The target was a bacterial ferric uptake regulation protein, with the sequence: MPDKIEIFRKYISQQGLKLTRQREIILDEFLRSAAHLSTEDLYLKVRKKHPRIGYATVYRTLKLLAECGLAKERDFGAGQALYEVTNQGQHHDHLICTECGEIIEFEDERIEELQSKVAKEHNFTIRDHRLEIYGRCSKCSSS

The starting design was a 63-residue minibinder: MRPEIARREFEDMLIAHVAQVRRQARQLEENGEATPEGYARVFRRARRNFEFDVRDLMEEIEQ

The two are predicted to dock like this:
Amino acid sequence: MPDKIEIFRKYISQQGLKLTRQREIILDEFLRSAAHLSTEDLYLKVRKKHPRIGYATVYRTLKLLAECGLAKERDFGAGQALYEVTNQGQHHDHLICTECGEIIEFEDERIEELQSKVAKEHNFTIRDHRLEIYGRCSKCSSS
Amino acid sequence: MRPEIARREFEDMLIAHVAQVRRQARQLEENGEATPEGYARVFRRARRNFEFDVRDLMEEIEQ
């Protein structure tokens, strides 16, 4: 299985760019991150140990990661894109709190079974799906 | 670095900086900090970020 660093290196080389130390640092921090991050979120994390890495460098690196498939770019309507590490067979679906912006990732076999049943009833071949459920999280509901 | 790639990288850098400044200014307004001092803070941060990003881009071009 190819290493994620080598996948990224190959892609950026094809784009006429190099895997700089700054991009390696950003990639490493991104791969360690939980769930969803905006560019600002990742920038603030990276700056803790690397205060001289600029915001646009983080932005450009996330764009490149999304282009090569190592990141999934999502727009949940909060005014900036969120990025998550691409993992096959992990969290496909999201609960989104419209009050605080919390994102809960989930995967439920019952939903997968219903999707398969619906697709079979329509002679449809499933390749992927996206389920986003908007509402209020327990913290916002109990407040 | 090829000239067309350098142009793309420079343009993306500018887009990112404009977007960041706009978001931070909007956040000032939402937080009730849309004062001259609040905007000055946003602009000082943007200037510092420009300096780092220009350096990073120039290093990438020179490699």

The binder laid two helices across the site. Helix 1 ran from target L17, past the basic pair R23 and R60, to a patch formed by Y55, A56 and Y59. Helix 2 met target Y43, the backbone around G54 to T57, and Q22 and its neighbours. All structures and outcomes here are a model's predictions, plausible but unconfirmed by measurement. Each variant was made from, and compared with, the best design so far, called the reference.

## Variant 1: E9->Q

With E9->Q in helix 1, the modelled interface improved. The glutamate had formed salt bridges with target R23 and R60, whereas the glutamine hydrogen-bonded to R60 and still lay against target L17. Binder E60 gained a salt bridge to target R60, and binder D12 and D56 made additional packing contacts, so the benefit may have come from these adjustments. This variant became the reference.

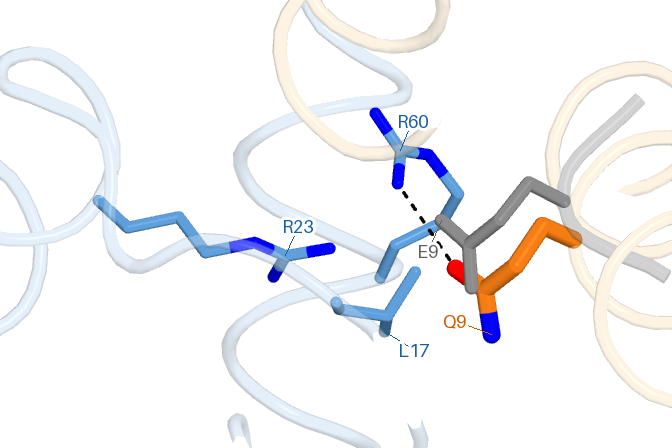
E9->Q beside target L17, R23 and R60, with the old side chain in gray, the new one in orange and target residues in blue. Each close-up shows one of several predicted models, with close polar atoms joined by dashes; the description keeps to bonds found in a majority of the models.

## Variant 2: D56->N

The substitution D56->N in helix 2 was computed to be unfavorable. The aspartate had hydrogen-bonded to target Q22 and T57, but the asparagine only grazed them. Nearby, binder D53 and E59 also lost hydrogen bonds. Because the amide exchanges a charged acceptor oxygen for a donor group, it probably fitted this polar network poorly.

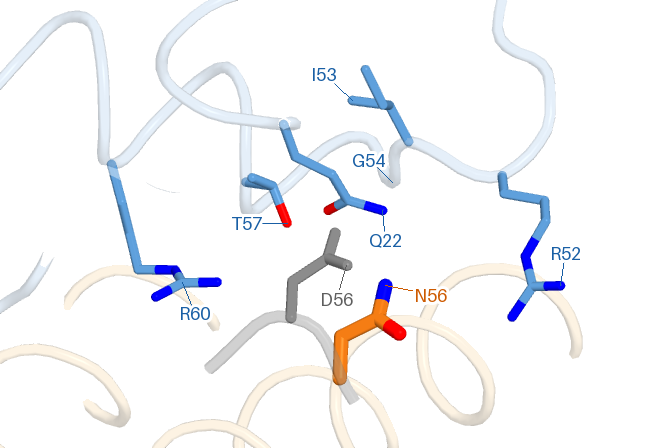
D56->N among target Q22, G54, T57 and R60.

## Variant 3: A16->E + N49->H

Changing both helices with A16->E + N49->H gave a design that was inferior by the score. Binder E16 gained a hydrogen bond to target Y55 but lacked the alanine's contact with A56. Binder H49 rested against target Y43 and Y55, without the asparagine's hydrogen bond to Y43. Binder D56 also let go of target Q22. Neither substitution could be blamed separately.

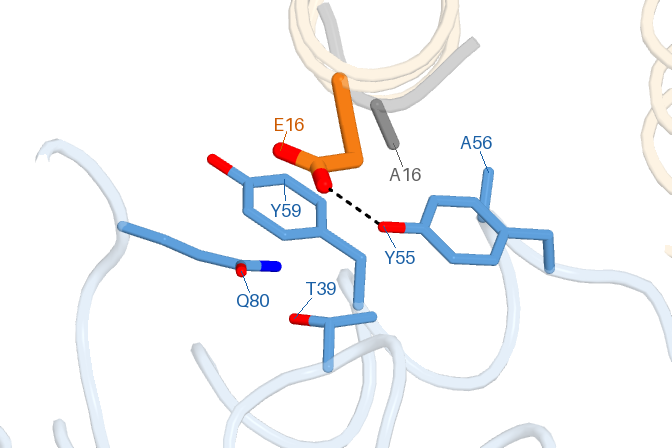
A16->E next to target Y55, A56 and Y59.

## Variant 4: R23->G

The modelled interface deteriorated sharply with R23->G in the binder's first helix. The arginine had formed a salt bridge with target E40, hydrogen-bonded to Y55 and leaned against Q80, while glycine made no lasting contact. Binder D56 and E59 lost contacts too. Glycine's flexibility may have compounded the missing side chain by loosening the helix.

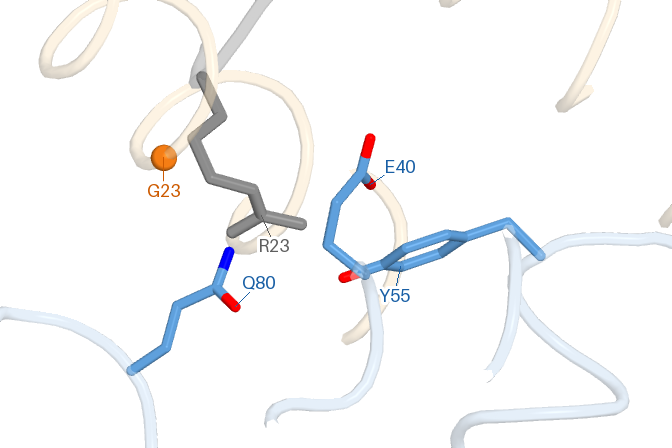
Binder R23->G opposite target E40, Y55 and Q80.

## Variant 5: D56->N + E59->S

For D56->N + E59->S, both in helix 2, the predicted effect was strongly negative. Both original carboxylates had hydrogen-bonded to target Q22, and D56 also to target T57. The model could not place this variant reliably, so its contacts could not be read. Since D56->N alone had cost less, shortening residue 59 apparently added to the damage in this background.

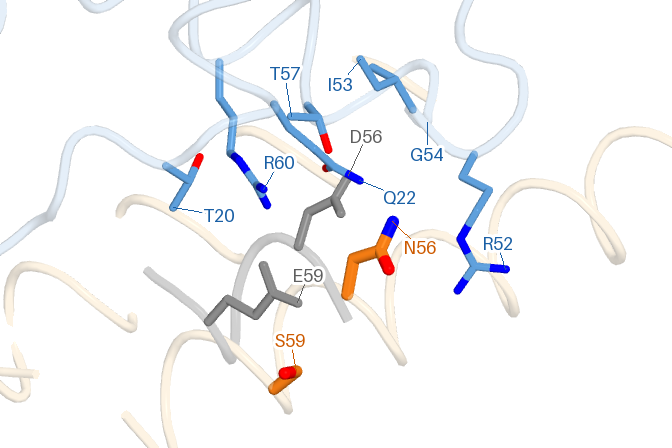
D56->N + E59->S near target T20, Q22 and T57.

## Variant 6: D12->L

The design carrying D12->L in helix 1 was superior by the score. Leucine lay against target Y59 and R60, just as aspartate had, so the contact partners alone did not explain the gain. A nonpolar side chain plausibly made a better match for the tyrosine ring and the aliphatic stem of the arginine. L12 joined Q9 in the new reference.

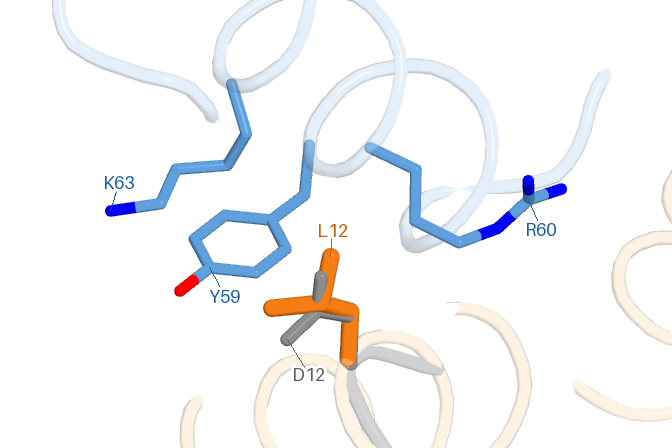
D12->L with target Y59, R60 and K63.

## Variant 7: F52->R

Binder F52->R in helix 2 had a negative predicted effect. The phenyl ring had rested on target R52, whereas the new arginine touched target G54. Binder N49 lost its hydrogen bond to target Y43, and binder D53 lost one to the backbone of target Y55. A cation was probably a poor replacement for a ring beside a target arginine.

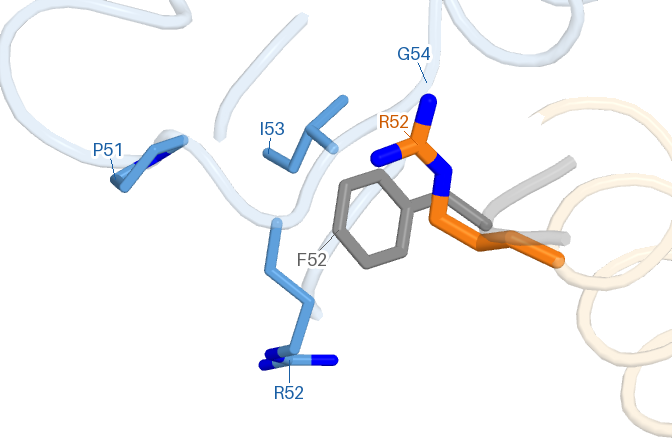
Binder F52->R alongside the target loop from P51 to G54.

## Variant 8: Q9->E + Q20->H

Together, Q9->E + Q20->H in helix 1 made the design more likely to bind, by the model. The restored glutamate recovered its salt bridges with target R23 and R60. Binder H20 touched both target Y43 and Y55, where glutamine had reached only Y55. An imidazole suits such aromatic surroundings, but its contribution was not isolated, and the preference at position 9 could have shifted once the nearby D12 had become leucine. Both substitutions were carried forward with L12.

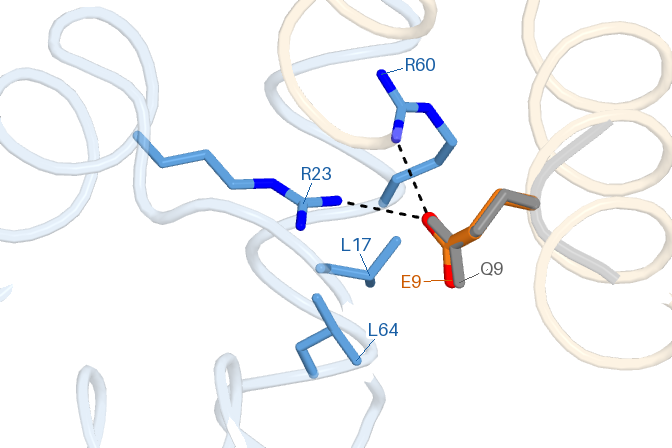
Q9->E facing target L17, R23, R60 and L64.

## Variant 9: I5->V

Near the start of helix 1, I5->V left the modelled interface essentially unchanged. Valine kept the isoleucine's contact with target L17, suggesting that the extra carbon contributed little. The reference retained I5.

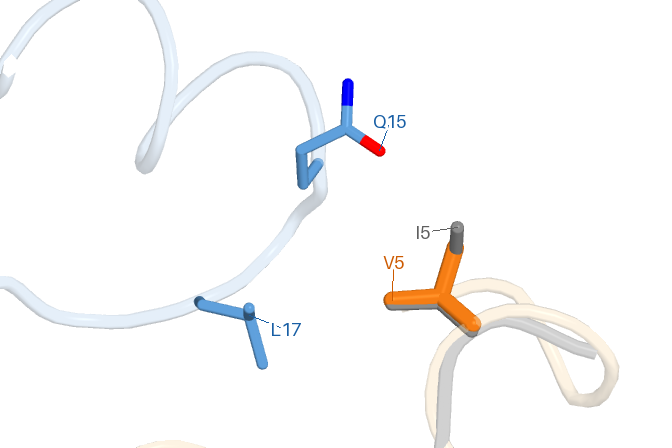
I5->V close to target Q15 and L17.

## Variant 10: D53->E

D53->E in helix 2 was computed to be highly unfavorable. The aspartate had hydrogen-bonded to the backbone of target Y55, A56 and T57, at the start of a helix, where exposed amide groups welcome a carboxylate. Glutamate kept the bonds to Y55 and A56 but missed T57, and binder N49 lost its contacts with target Y43 and G54. With the charge unchanged, the extra methylene probably spoiled a close geometric fit.

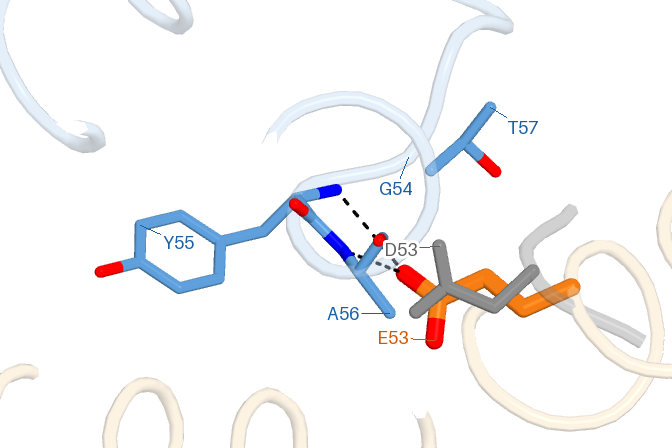
D53->E at target G54, Y55, A56 and T57.

## Variant 11: Q27->R

The predicted effect of Q27->R in helix 1 was neutral. Glutamine had made no persistent contact, while arginine reached target E40 to form a salt bridge. An ion pair at the rim of an interface competes with water, which may explain the lack of benefit. The substitution was not kept.

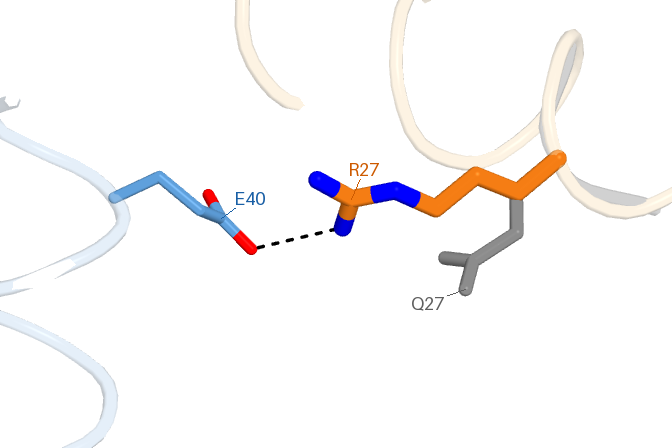
Q27->R and target E40.

## Variant 12: R55->N

By the score, R55->N in helix 2 was about level with the reference, which stayed in place. The arginine had hydrogen-bonded to the backbone of target R52 while sitting near that residue's positive charge. Asparagine had no stable contact, and binder N49 slipped off target G54. Losing an attraction and a repulsion together may have balanced out.

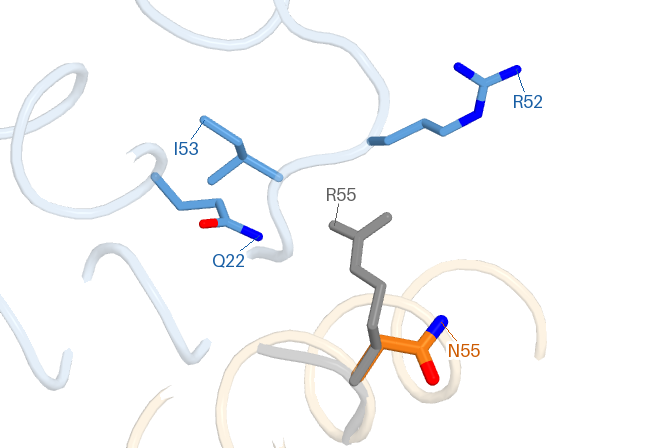
R55->N in the vicinity of target Q22, R52 and I53.

## Variant 13: F52->R

Repeated on the reference containing E9, L12 and H20, binder F52->R made the design less likely to bind, by the model. The ring's contact with target R52 gave way to an arginine near the like-charged target R47. Binder R8, L12 and I15 gained contacts, but M13 lost target A56 and N49 again lost target Y43. The two tests suggested that the phenylalanine helped seat helix 2 against this basic region.

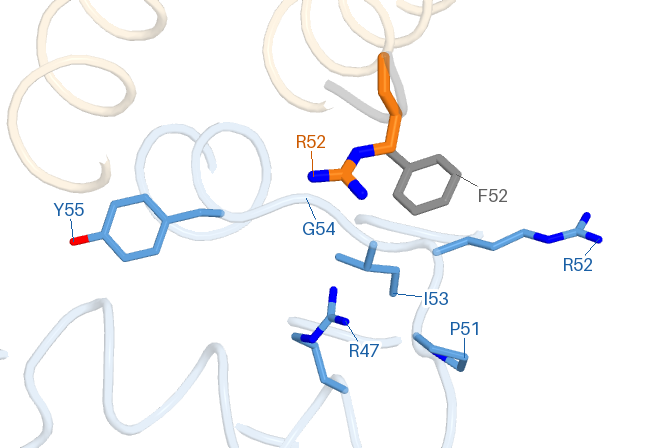
Binder F52->R with target R47, R52, G54 and Y55.

## Variant 14: R55->A

Truncation by R55->A was computed to make little difference and was not adopted. Alanine gave up both the backbone hydrogen bond and the charge repulsion at target R52, while binder E59 gained a contact with target T20. As with asparagine, the result implied that the arginine offered little net benefit.

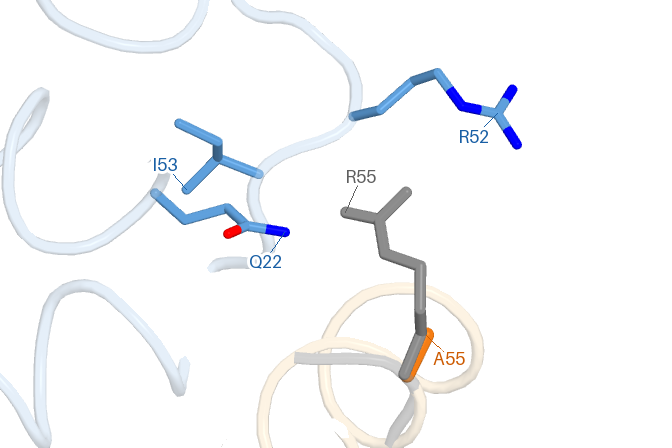
R55->A near target Q22, R52 and I53.

## Variant 15: E9->I + I61->E

The combination E9->I + I61->E was far inferior by the score. In the reference, binder E9 had paired with target R23 and R60, while I61 in helix 2 only brushed target L17. No dependable binding arrangement emerged for the variant. Removing the polar group at position 9 or adding a charge at 61 could have been responsible, but the two were not separated.

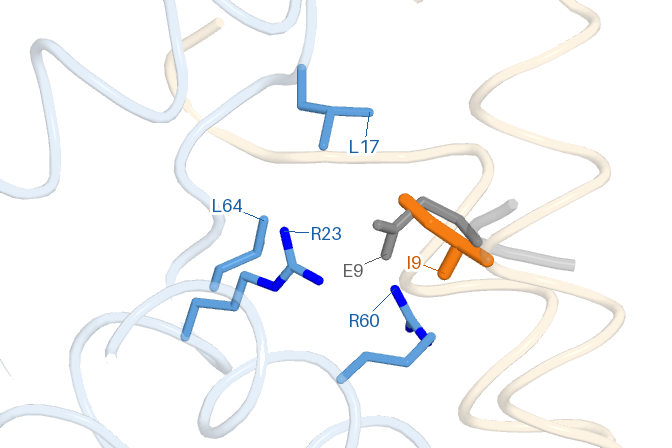
E9->I with target L17, R23, R60 and L64, the variant superimposed on the reference's pose.

## Variant 16: E59->Q

The modelled interface held steady with E59->Q in helix 2. Glutamine preserved the glutamate's hydrogen bond to target Q22, suggesting that reach and hydrogen bonding mattered more here than charge. The reference kept E59.

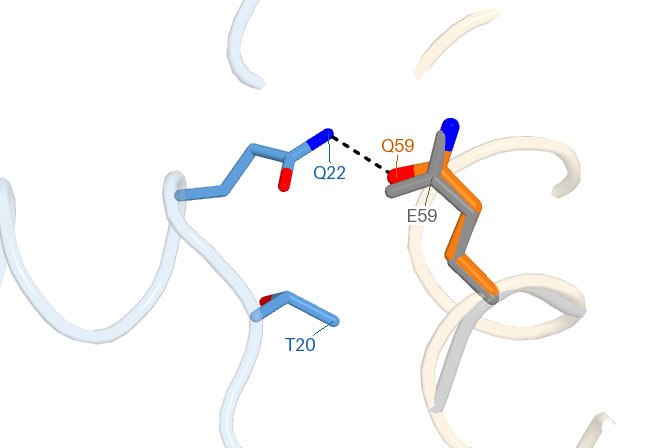
E59->Q beside target T20 and Q22.

## The final design and the target's preferences

The best design was variant 8, far superior to the start by the score and with a confidently predicted interface. Position 9 had returned to glutamate, leaving D12->L + Q20->H as the net change: MRPEIARREFELMLIAHVAHVRRQARQLEENGEATPEGYARVFRRARRNFEFDVRDLMEEIEQ

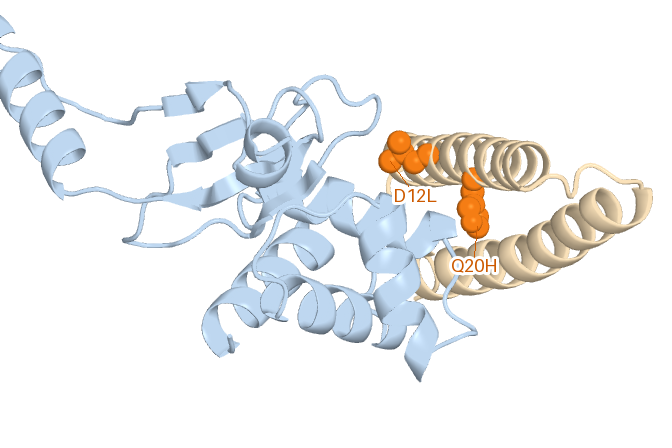
The whole final complex, with the target in pale blue, the binder in pale orange and the side chains that differ from the start as orange spheres.

On helix 1, the predictions favored leucine at position 12 against target Y59 and R60, and arginine over glycine at 23. Position 9 accommodated glutamate or glutamine as a polar partner for target R60, with the best design pairing glutamate there with histidine at 20 against target Y43 and Y55. On helix 2, they favored short carboxylates at 53 and 56, the first for the target backbone from Y55 to T57 and the second for target Q22 and T57. They also favored phenylalanine at 52 and a long hydrogen-bonding side chain at 59. Binder positions 5, 27 and 55 tolerated the substitutions tried.

By the model, the changes to avoid were lengthening D53, converting D56 to an amide, and placing glycine at 23 or arginine at 52. A16->E + N49->H and E9->I + I61->E were also disfavored, though they were tested only as pairs.